The target was a DUF4194 domain-containing protein from Mycobacteriales.

Target sequence: MTEPAHARIADPTAAQAETPLGPDQLWRTDTGTLSAASRRALVRLLQGPLVRADKQPEVWKAILSDETELRSRLSDVFLDLVLDETSGIAFTRMVDADESVSVPKVLRTVPLNHIDTVVLLHLRTELAMAQPGERVIVDKDEVFDALEVYRVGSDRDEGTYRTRFDASFKRIGGYNLISATETEGRFEVSPVLKSIFDPDIVAGIRDEYLAMSGGSGSSDGDGAGGDPIDVDAAFEDREGTEE

Starting minibinder sequence: MELTPEEIKKIKKIAMKLAKKYMKTKDPEEKKKLKKIVKKLAKILFKRQGFDIEGDFDEDTVKAFLKFLVKQIIINQ

Structure prediction before any mutation:
Amino acid sequence: MTEPAHARIADPTAAQAETPLGPDQLWRTDTGTLSAASRRALVRLLQGPLVRADKQPEVWKAILSDETELRSRLSDVFLDLVLDETSGIAFTRMVDADESVSVPKVLRTVPLNHIDTVVLLHLRTELAMAQPGERVIVDKDEVFDALEVYRVGSDRDEGTYRTRFDASFKRIGGYNLISATETEGRFEVSPVLKSIFDPDIVAGIRDEYLAMSGGSGSSDGDGAGGDPIDVDAAFEDREGTEE
Amino acid sequence: MELTPEEIKKIKKIAMKLAKKYMKTKDPEEKKKLKKIVKKLAKILFKRQGFDIEGDFDEDTVKAFLKFLVKQIIINQ
Repeated sequence: MTEPAHARIADPTAAQAETPLGPDQLWRTDTGTLSAASRRALVRLLQGPLVRADKQPEVWKAILSDETELRSRLSDVFLDLVLDETSGIAFTRMVDADESVSVPKVLRTVPLNHIDTVVLLHLRTELAMAQPGERVIVDKDEVFDALEVYRVGSDRDEGTYRTRFDASFKRIGGYNLISATETEGRFEVSPVLKSIFDPDIVAGIRDEYLAMSGGSGSSDGDGAGGDPIDVDAAFEDREGTEE
Repeated sequence: MELTPEEIKKIKKIAMKLAKKYMKTKDPEEKKKLKKIVKKLAKILFKRQGFDIEGDFDEDTVKAFLKFLVKQIIINQ
């Protein structure tokens, strides 16, 4: 088959063009080792926010077939792969490394104010209550009603709280953490919010909590130095004996 | 992907102890210390997706976070 008139651009290294490309080499100076399909999947995972088997079937197939290599490449850029085959979803998250490892911010920064934080905690709870593989859809007004229970003790004006909630819900949608559905007022919750409370960070919570407590014997004194709460009981062997 | 029973038990004790202490404490300075502790824990939970929690927690946010922790233990049993 004859190539059309848009042949190769002249190159001062033309002698190198006589060598056949390697099995996964896509261009002359290419040193990559993933297939074209797996490279496209890697790019899609990096762009995010989410890969779905039913919406990106070719990307999904490549992820399943090349999981080990894709995890290795993501690790080189300080990302971890979350792959849920039952739900047919995949996404990335920042690695959970101890503080001696400097992890640069690879994912976009999502600034949260207080109401954003409360909304996301509620949405995370909705994800935890769902059955595996179930799409999680929430009603915006039901979310508001669930959050308003926290407001009752704050003396905040309800009308002002609703305005802040509406702005928050819109911001969260702008981050692609929720998505409008065909039904007005109903939104799909992104599975990436599962990273808010995932098992990999439990040890980090415990360690940070112990570090802040400063040890046993602390009390609820009103000292200016900030007496730590005695949380050692929650992490010590006496935790198992205090039933 | 899944929490061990031991990890769940430890998080439950932390959440319950903090919640009880926060609800019983009347001293404004001690409540302020507790709010800072709660915020530090929340930052750990939110950090993996680039979430950056701004500002000091108000009363509503502290209560929501503590309730969240307790509820996650119940759901993940």

All structures and changes in binding were computed predictions, not measurements.

The first mutation, K10->V, replaced a lysine in binder helix 1 that lay near the target's R206. Predicted affinity rose sharply, and this mutant became the parent sequence. V10 packed against target V202 and R206, probably exchanging charge repulsion for nonpolar contact.

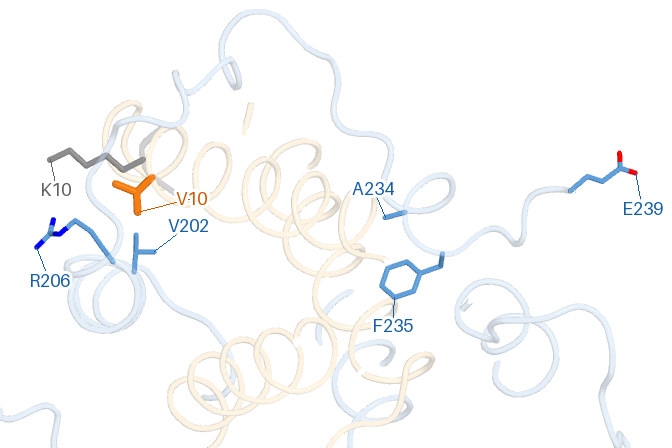
K10->V, with the old side chain gray, the new one orange, and target residues, including V202 and R206, blue. Each close-up shows one of several predicted models, with close polar atoms joined by dashes; the discussion ignores those that don't recur across predictions.

I44->L/L45->I/R48->K/K67->N altered two helix 2 residues touching target I205, along with R48 and K67, which formed salt bridges to target D80 and D232. Predicted affinity fell. K48 paired with target D96 instead, and N67 hydrogen-bonded to target Y150. Losing the original bridges may have contributed, although no mutation was isolated.

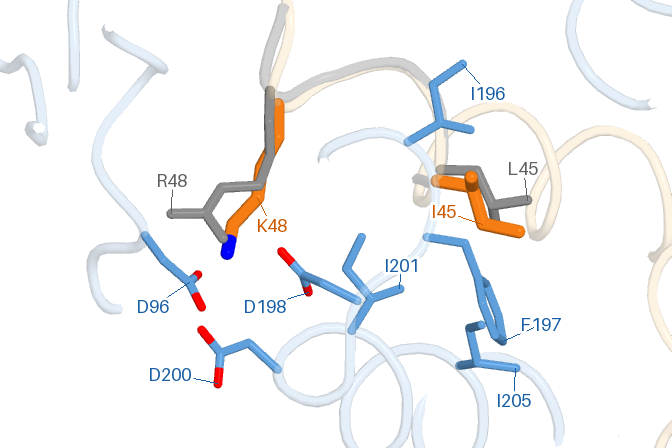
R48->K and L45->I, with target D96, I196, F197 and I205.

In helix 2, I37->F enlarged a side chain resting on target M212. Predicted affinity was essentially unchanged, and the parent sequence was kept. The ring also reached target Y209, but binder L41 lost contact with M212, possibly offsetting the gain.

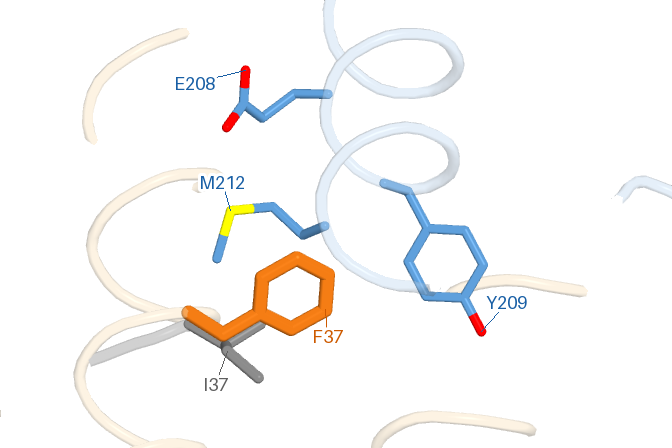
I37->F, with target E208, Y209 and M212.

D52->E lengthened a strand residue whose backbone hydrogen-bonded to target V110 and L112. Predicted affinity held steady, and D52 stayed. Glutamate added a salt bridge to target K105 and contact with T109 while preserving the backbone bonds, which probably mattered more than the side chain.

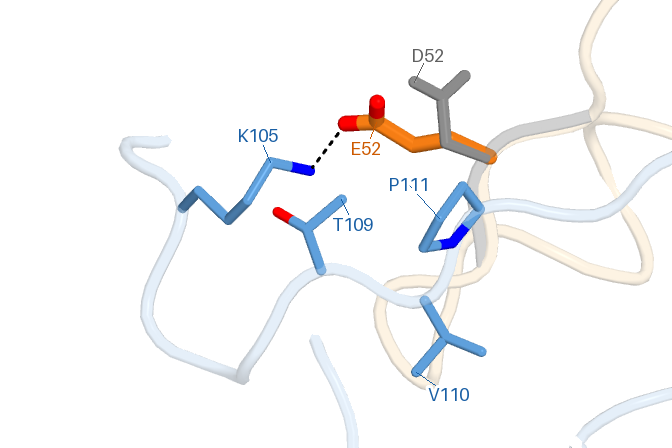
D52->E, with target K105, T109 and V110.

A15->L/I44->T/Q49->R/E59->K spanned all three helices. A15 had no stable partner, while I44 touched target I205 and E208, Q49 hydrogen-bonded to target T92 and S195, and E59 touched target V152. A large fall in predicted affinity followed. The binder shifted, T44 only grazed target I201, and R49 lost the S195 bond. Reduced packing and a charge beside a nonpolar patch were plausible causes.

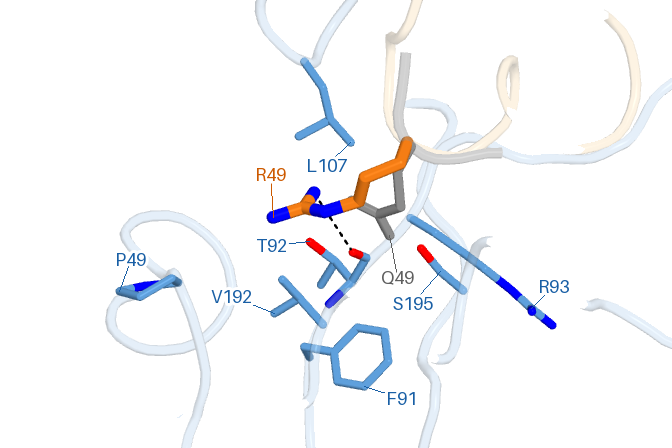
Q49->R, with target T92, R93, V192 and S195.

E7->Q/Y22->T/F51->L/F65->A included the strand phenylalanine seated among target V110, L112, L120, L177, L193 and I196. E7 touched target V202, F65 brushed target L121, and Y22 made no lasting contact. Predicted affinity fell steeply. No reliable binding arrangement emerged, so contacts could not explain the result, though removing aromatic side chains may have disturbed both interface and fold.

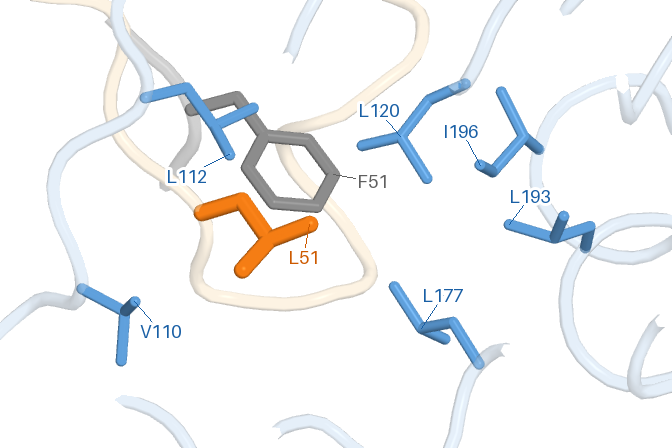
F51->L, with target V110, L112, L120, L177, L193 and I196.

Q72->M replaced a helix 3 glutamine that hydrogen-bonded to target T125 and touched F197. With little change in predicted affinity, the mutation was not retained. Methionine lay against target T125, A128 and F197, suggesting that packing compensated for the lost bond.

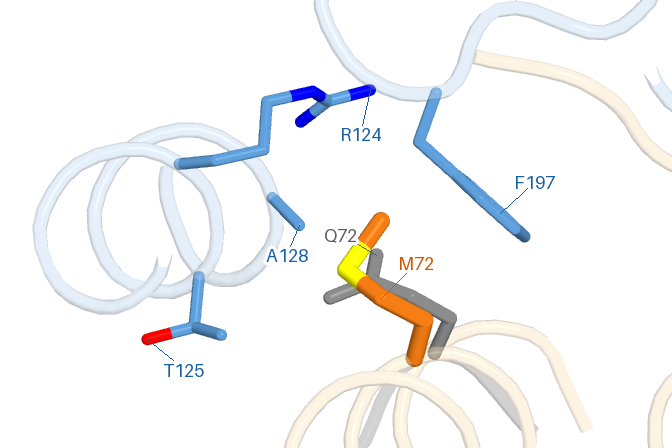
Q72->M, with target R124, T125, A128 and F197.

F51->Y added a hydroxyl to the ring in the target's hydrophobic pocket around L112 and L177. Predicted affinity fell far below that of the parent sequence. Tyrosine still touched target V110, L112, L177 and I196, but not L120 or L193. The pocket probably could not repay the cost of burying a polar group.

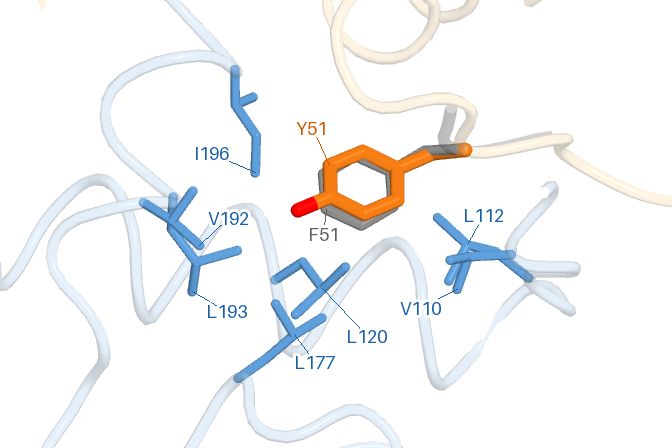
F51->Y, with target L112, L120, L177 and L193.

E54->Q neutralized a loop residue that touched target P111 and shared a backbone hydrogen bond with L112. Predicted affinity stayed level, and E54 was kept. Glutamine preserved both interactions and added packing against L112, so the charge appeared dispensable.

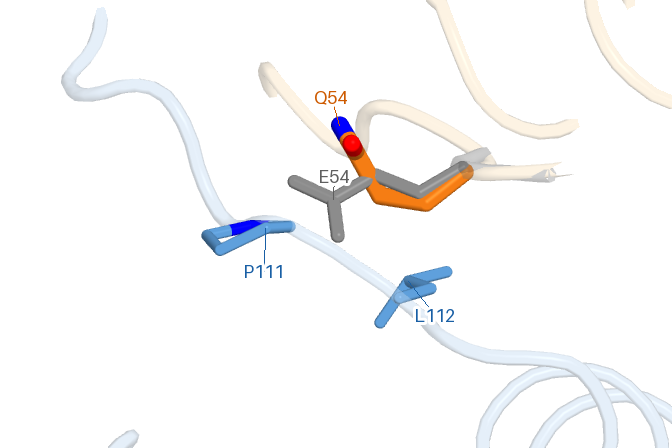
E54->Q, with target P111 and L112.

A19->L/L41->V/E54->R/F57->Y changed that residue again, together with A19, which lacked a stable contact, F57, which grazed target H114 and T117, and helix 2 residue L41, which met target E208, Y209 and M212. This time predicted affinity fell. The binder moved, and R54 kept its backbone bond, but V41 reached only target I205. Valine may have been too short, though the other mutations could have contributed.

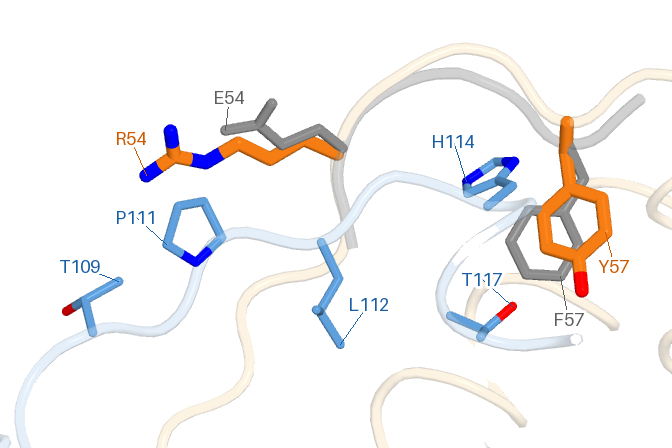
E54->R and F57->Y, with target P111, L112, H114 and T117.

In L18->V/I37->F/K63->H/A64->P, the first two positions had touched target Y209 and M212, respectively, and both helix 3 positions had touched target Y150. The mutant showed a fall in predicted affinity. In the shifted complex, P64 retained Y150 but lost target V118. Because I37->F alone had been neutral, the other mutations were likelier causes, particularly proline, which can distort a helix.

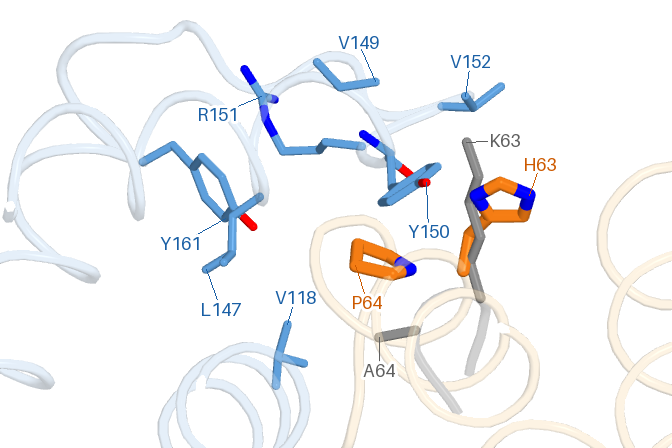
K63->H and A64->P, with target V118, V149, Y150 and V152.

V10->Q/L41->H/D56->S/E59->H replaced nonpolar residues facing target V202 and Y209, a loop aspartate whose backbone bonded to target H114, and a glutamate touching target V152. Predicted affinity fell markedly. The binder was displaced, Q10 moved to target L210, and S56 had no stable partner. H41 hydrogen-bonded to target E208 and Y209, but polar contacts apparently could not replace hydrophobic packing along this target helix.

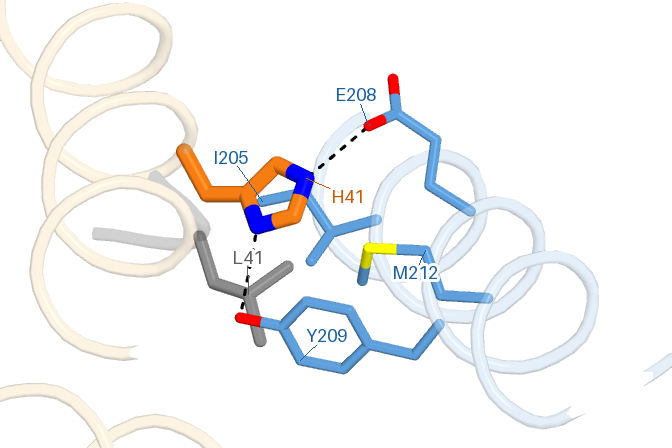
L41->H, with target I205, E208, Y209 and M212.

K17->A/P28->A/I44->M/E54->T affected contacts with target Y209 (from K17), I205 and E208 (from I44), and P111 and L112 (from E54); P28 had no regular partner. Predicted affinity hardly moved, leaving the parent sequence in place. A17 only brushed Y209, but M44 covered much the same surface as isoleucine and T54 kept the backbone bond, which probably explained the tolerance.

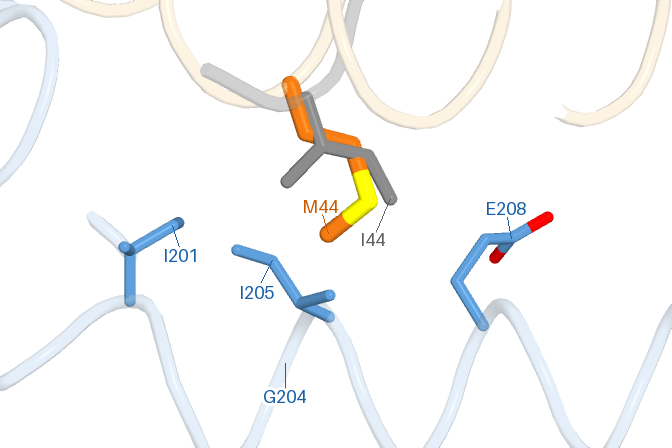
I44->M, with target I201, G204, I205 and E208.

I14->L/F46->V/E54->D/F68->W involved two phenylalanines: F46 in helix 2 contacted target L112, T117, L120, L121 and I196, and F68 in helix 3 contacted target L121, R124 and F197. I14 lay on target I205 and Y209, and E54 on target P111. The fall in predicted affinity was large. V46 retained only L112 and L14 only Y209, whereas D54 and W68 kept their partners and W68 gained hydrogen bonds. A cavity at position 46 was a likely but unisolated cause.

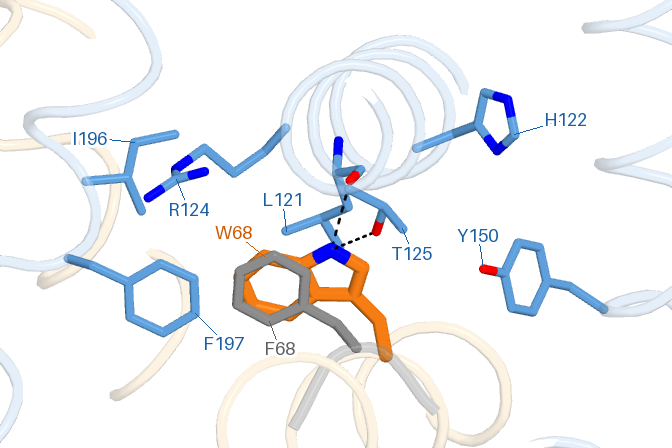
F68->W, with target L121, R124, T125 and F197.

I44->Y placed a ring where isoleucine had met target I205 and E208. Predicted affinity remained similar, and the mutation was not carried forward. Tyrosine contacted target I201, G204 and I205, suggesting room for varied large side chains.

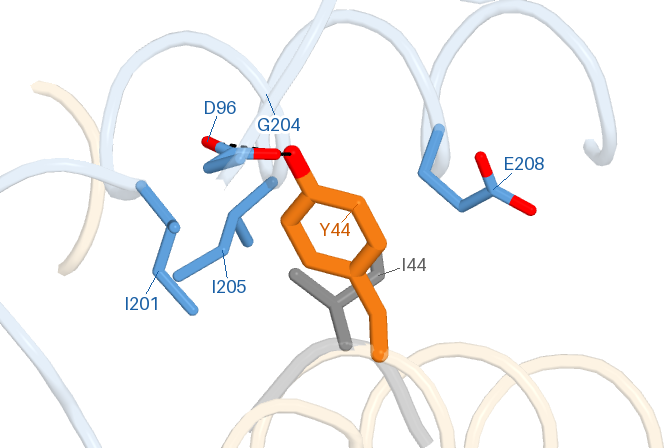
I44->Y, with target I201, G204, I205 and E208.

K9->R/R48->K/Q49->L/D60->Q changed K9, which had no stable contact, R48, paired with target D80, Q49, bonded to target T92 and S195, and D60, bonded to the backbone of target V152. Predicted affinity rose, making this mutant the parent sequence. L49 packed against target V192, L193 and I196, and K48 formed a salt bridge with target D198. R9 touched target A224, and Q60 target Y150. Binder F51 lost target L120, L193 and I196 but gained Y175. Leucine plausibly suited the nonpolar patch better than glutamine, although the mutations were only assessed together.

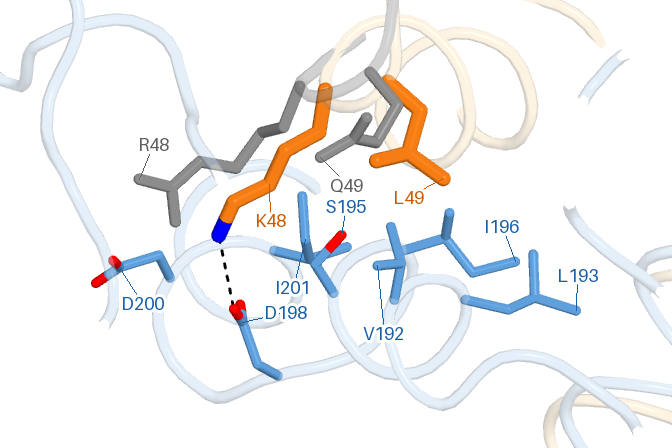
R48->K and Q49->L, with target V192, L193, I196 and D198.

The best design overall carried K9->R/K10->V/R48->K/Q49->L/D60->Q, and its predicted affinity was far above that of the starting minibinder.

Final sequence: MELTPEEIRVIKKIAMKLAKKYMKTKDPEEKKKLKKIVKKLAKILFKKLGFDIEGDFDEQTVKAFLKFLVKQIIINQ

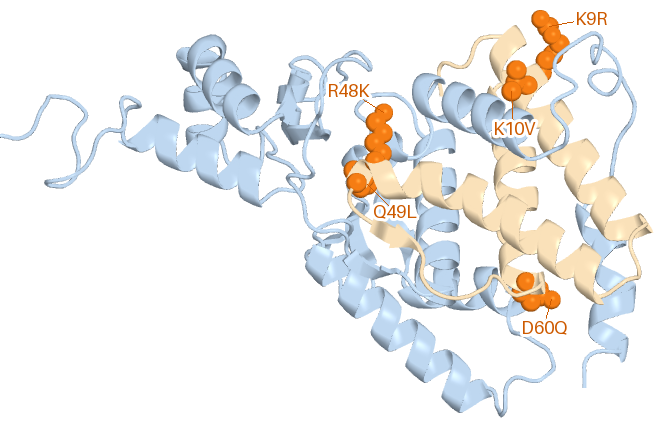
The final complex, with the target pale blue, the binder pale orange and the mutated side chains as orange spheres.

Overall, the predictions favored a nonpolar face, formed by binder V10, I11, I14, L41 and L45, against the target helix running through V202, I205 and Y209. They favored phenylalanine at binder position 51 and, on evidence from combined mutations, phenylalanine at 46 and leucine at 49 beside K48. Binder positions 50, 52 and 54 paired with target V110 and L112 through the backbone, while F68 covered target L121 and F197. Positions 37, 44, 52, 54 and 72 accepted some substitutions without benefit. The clearest features to avoid were a positive charge facing target R206 and a hydroxyl on the ring at 51; less certainly, the predictions also disfavored smaller side chains at 41 and 46, arginine at 49 and proline in helix 3.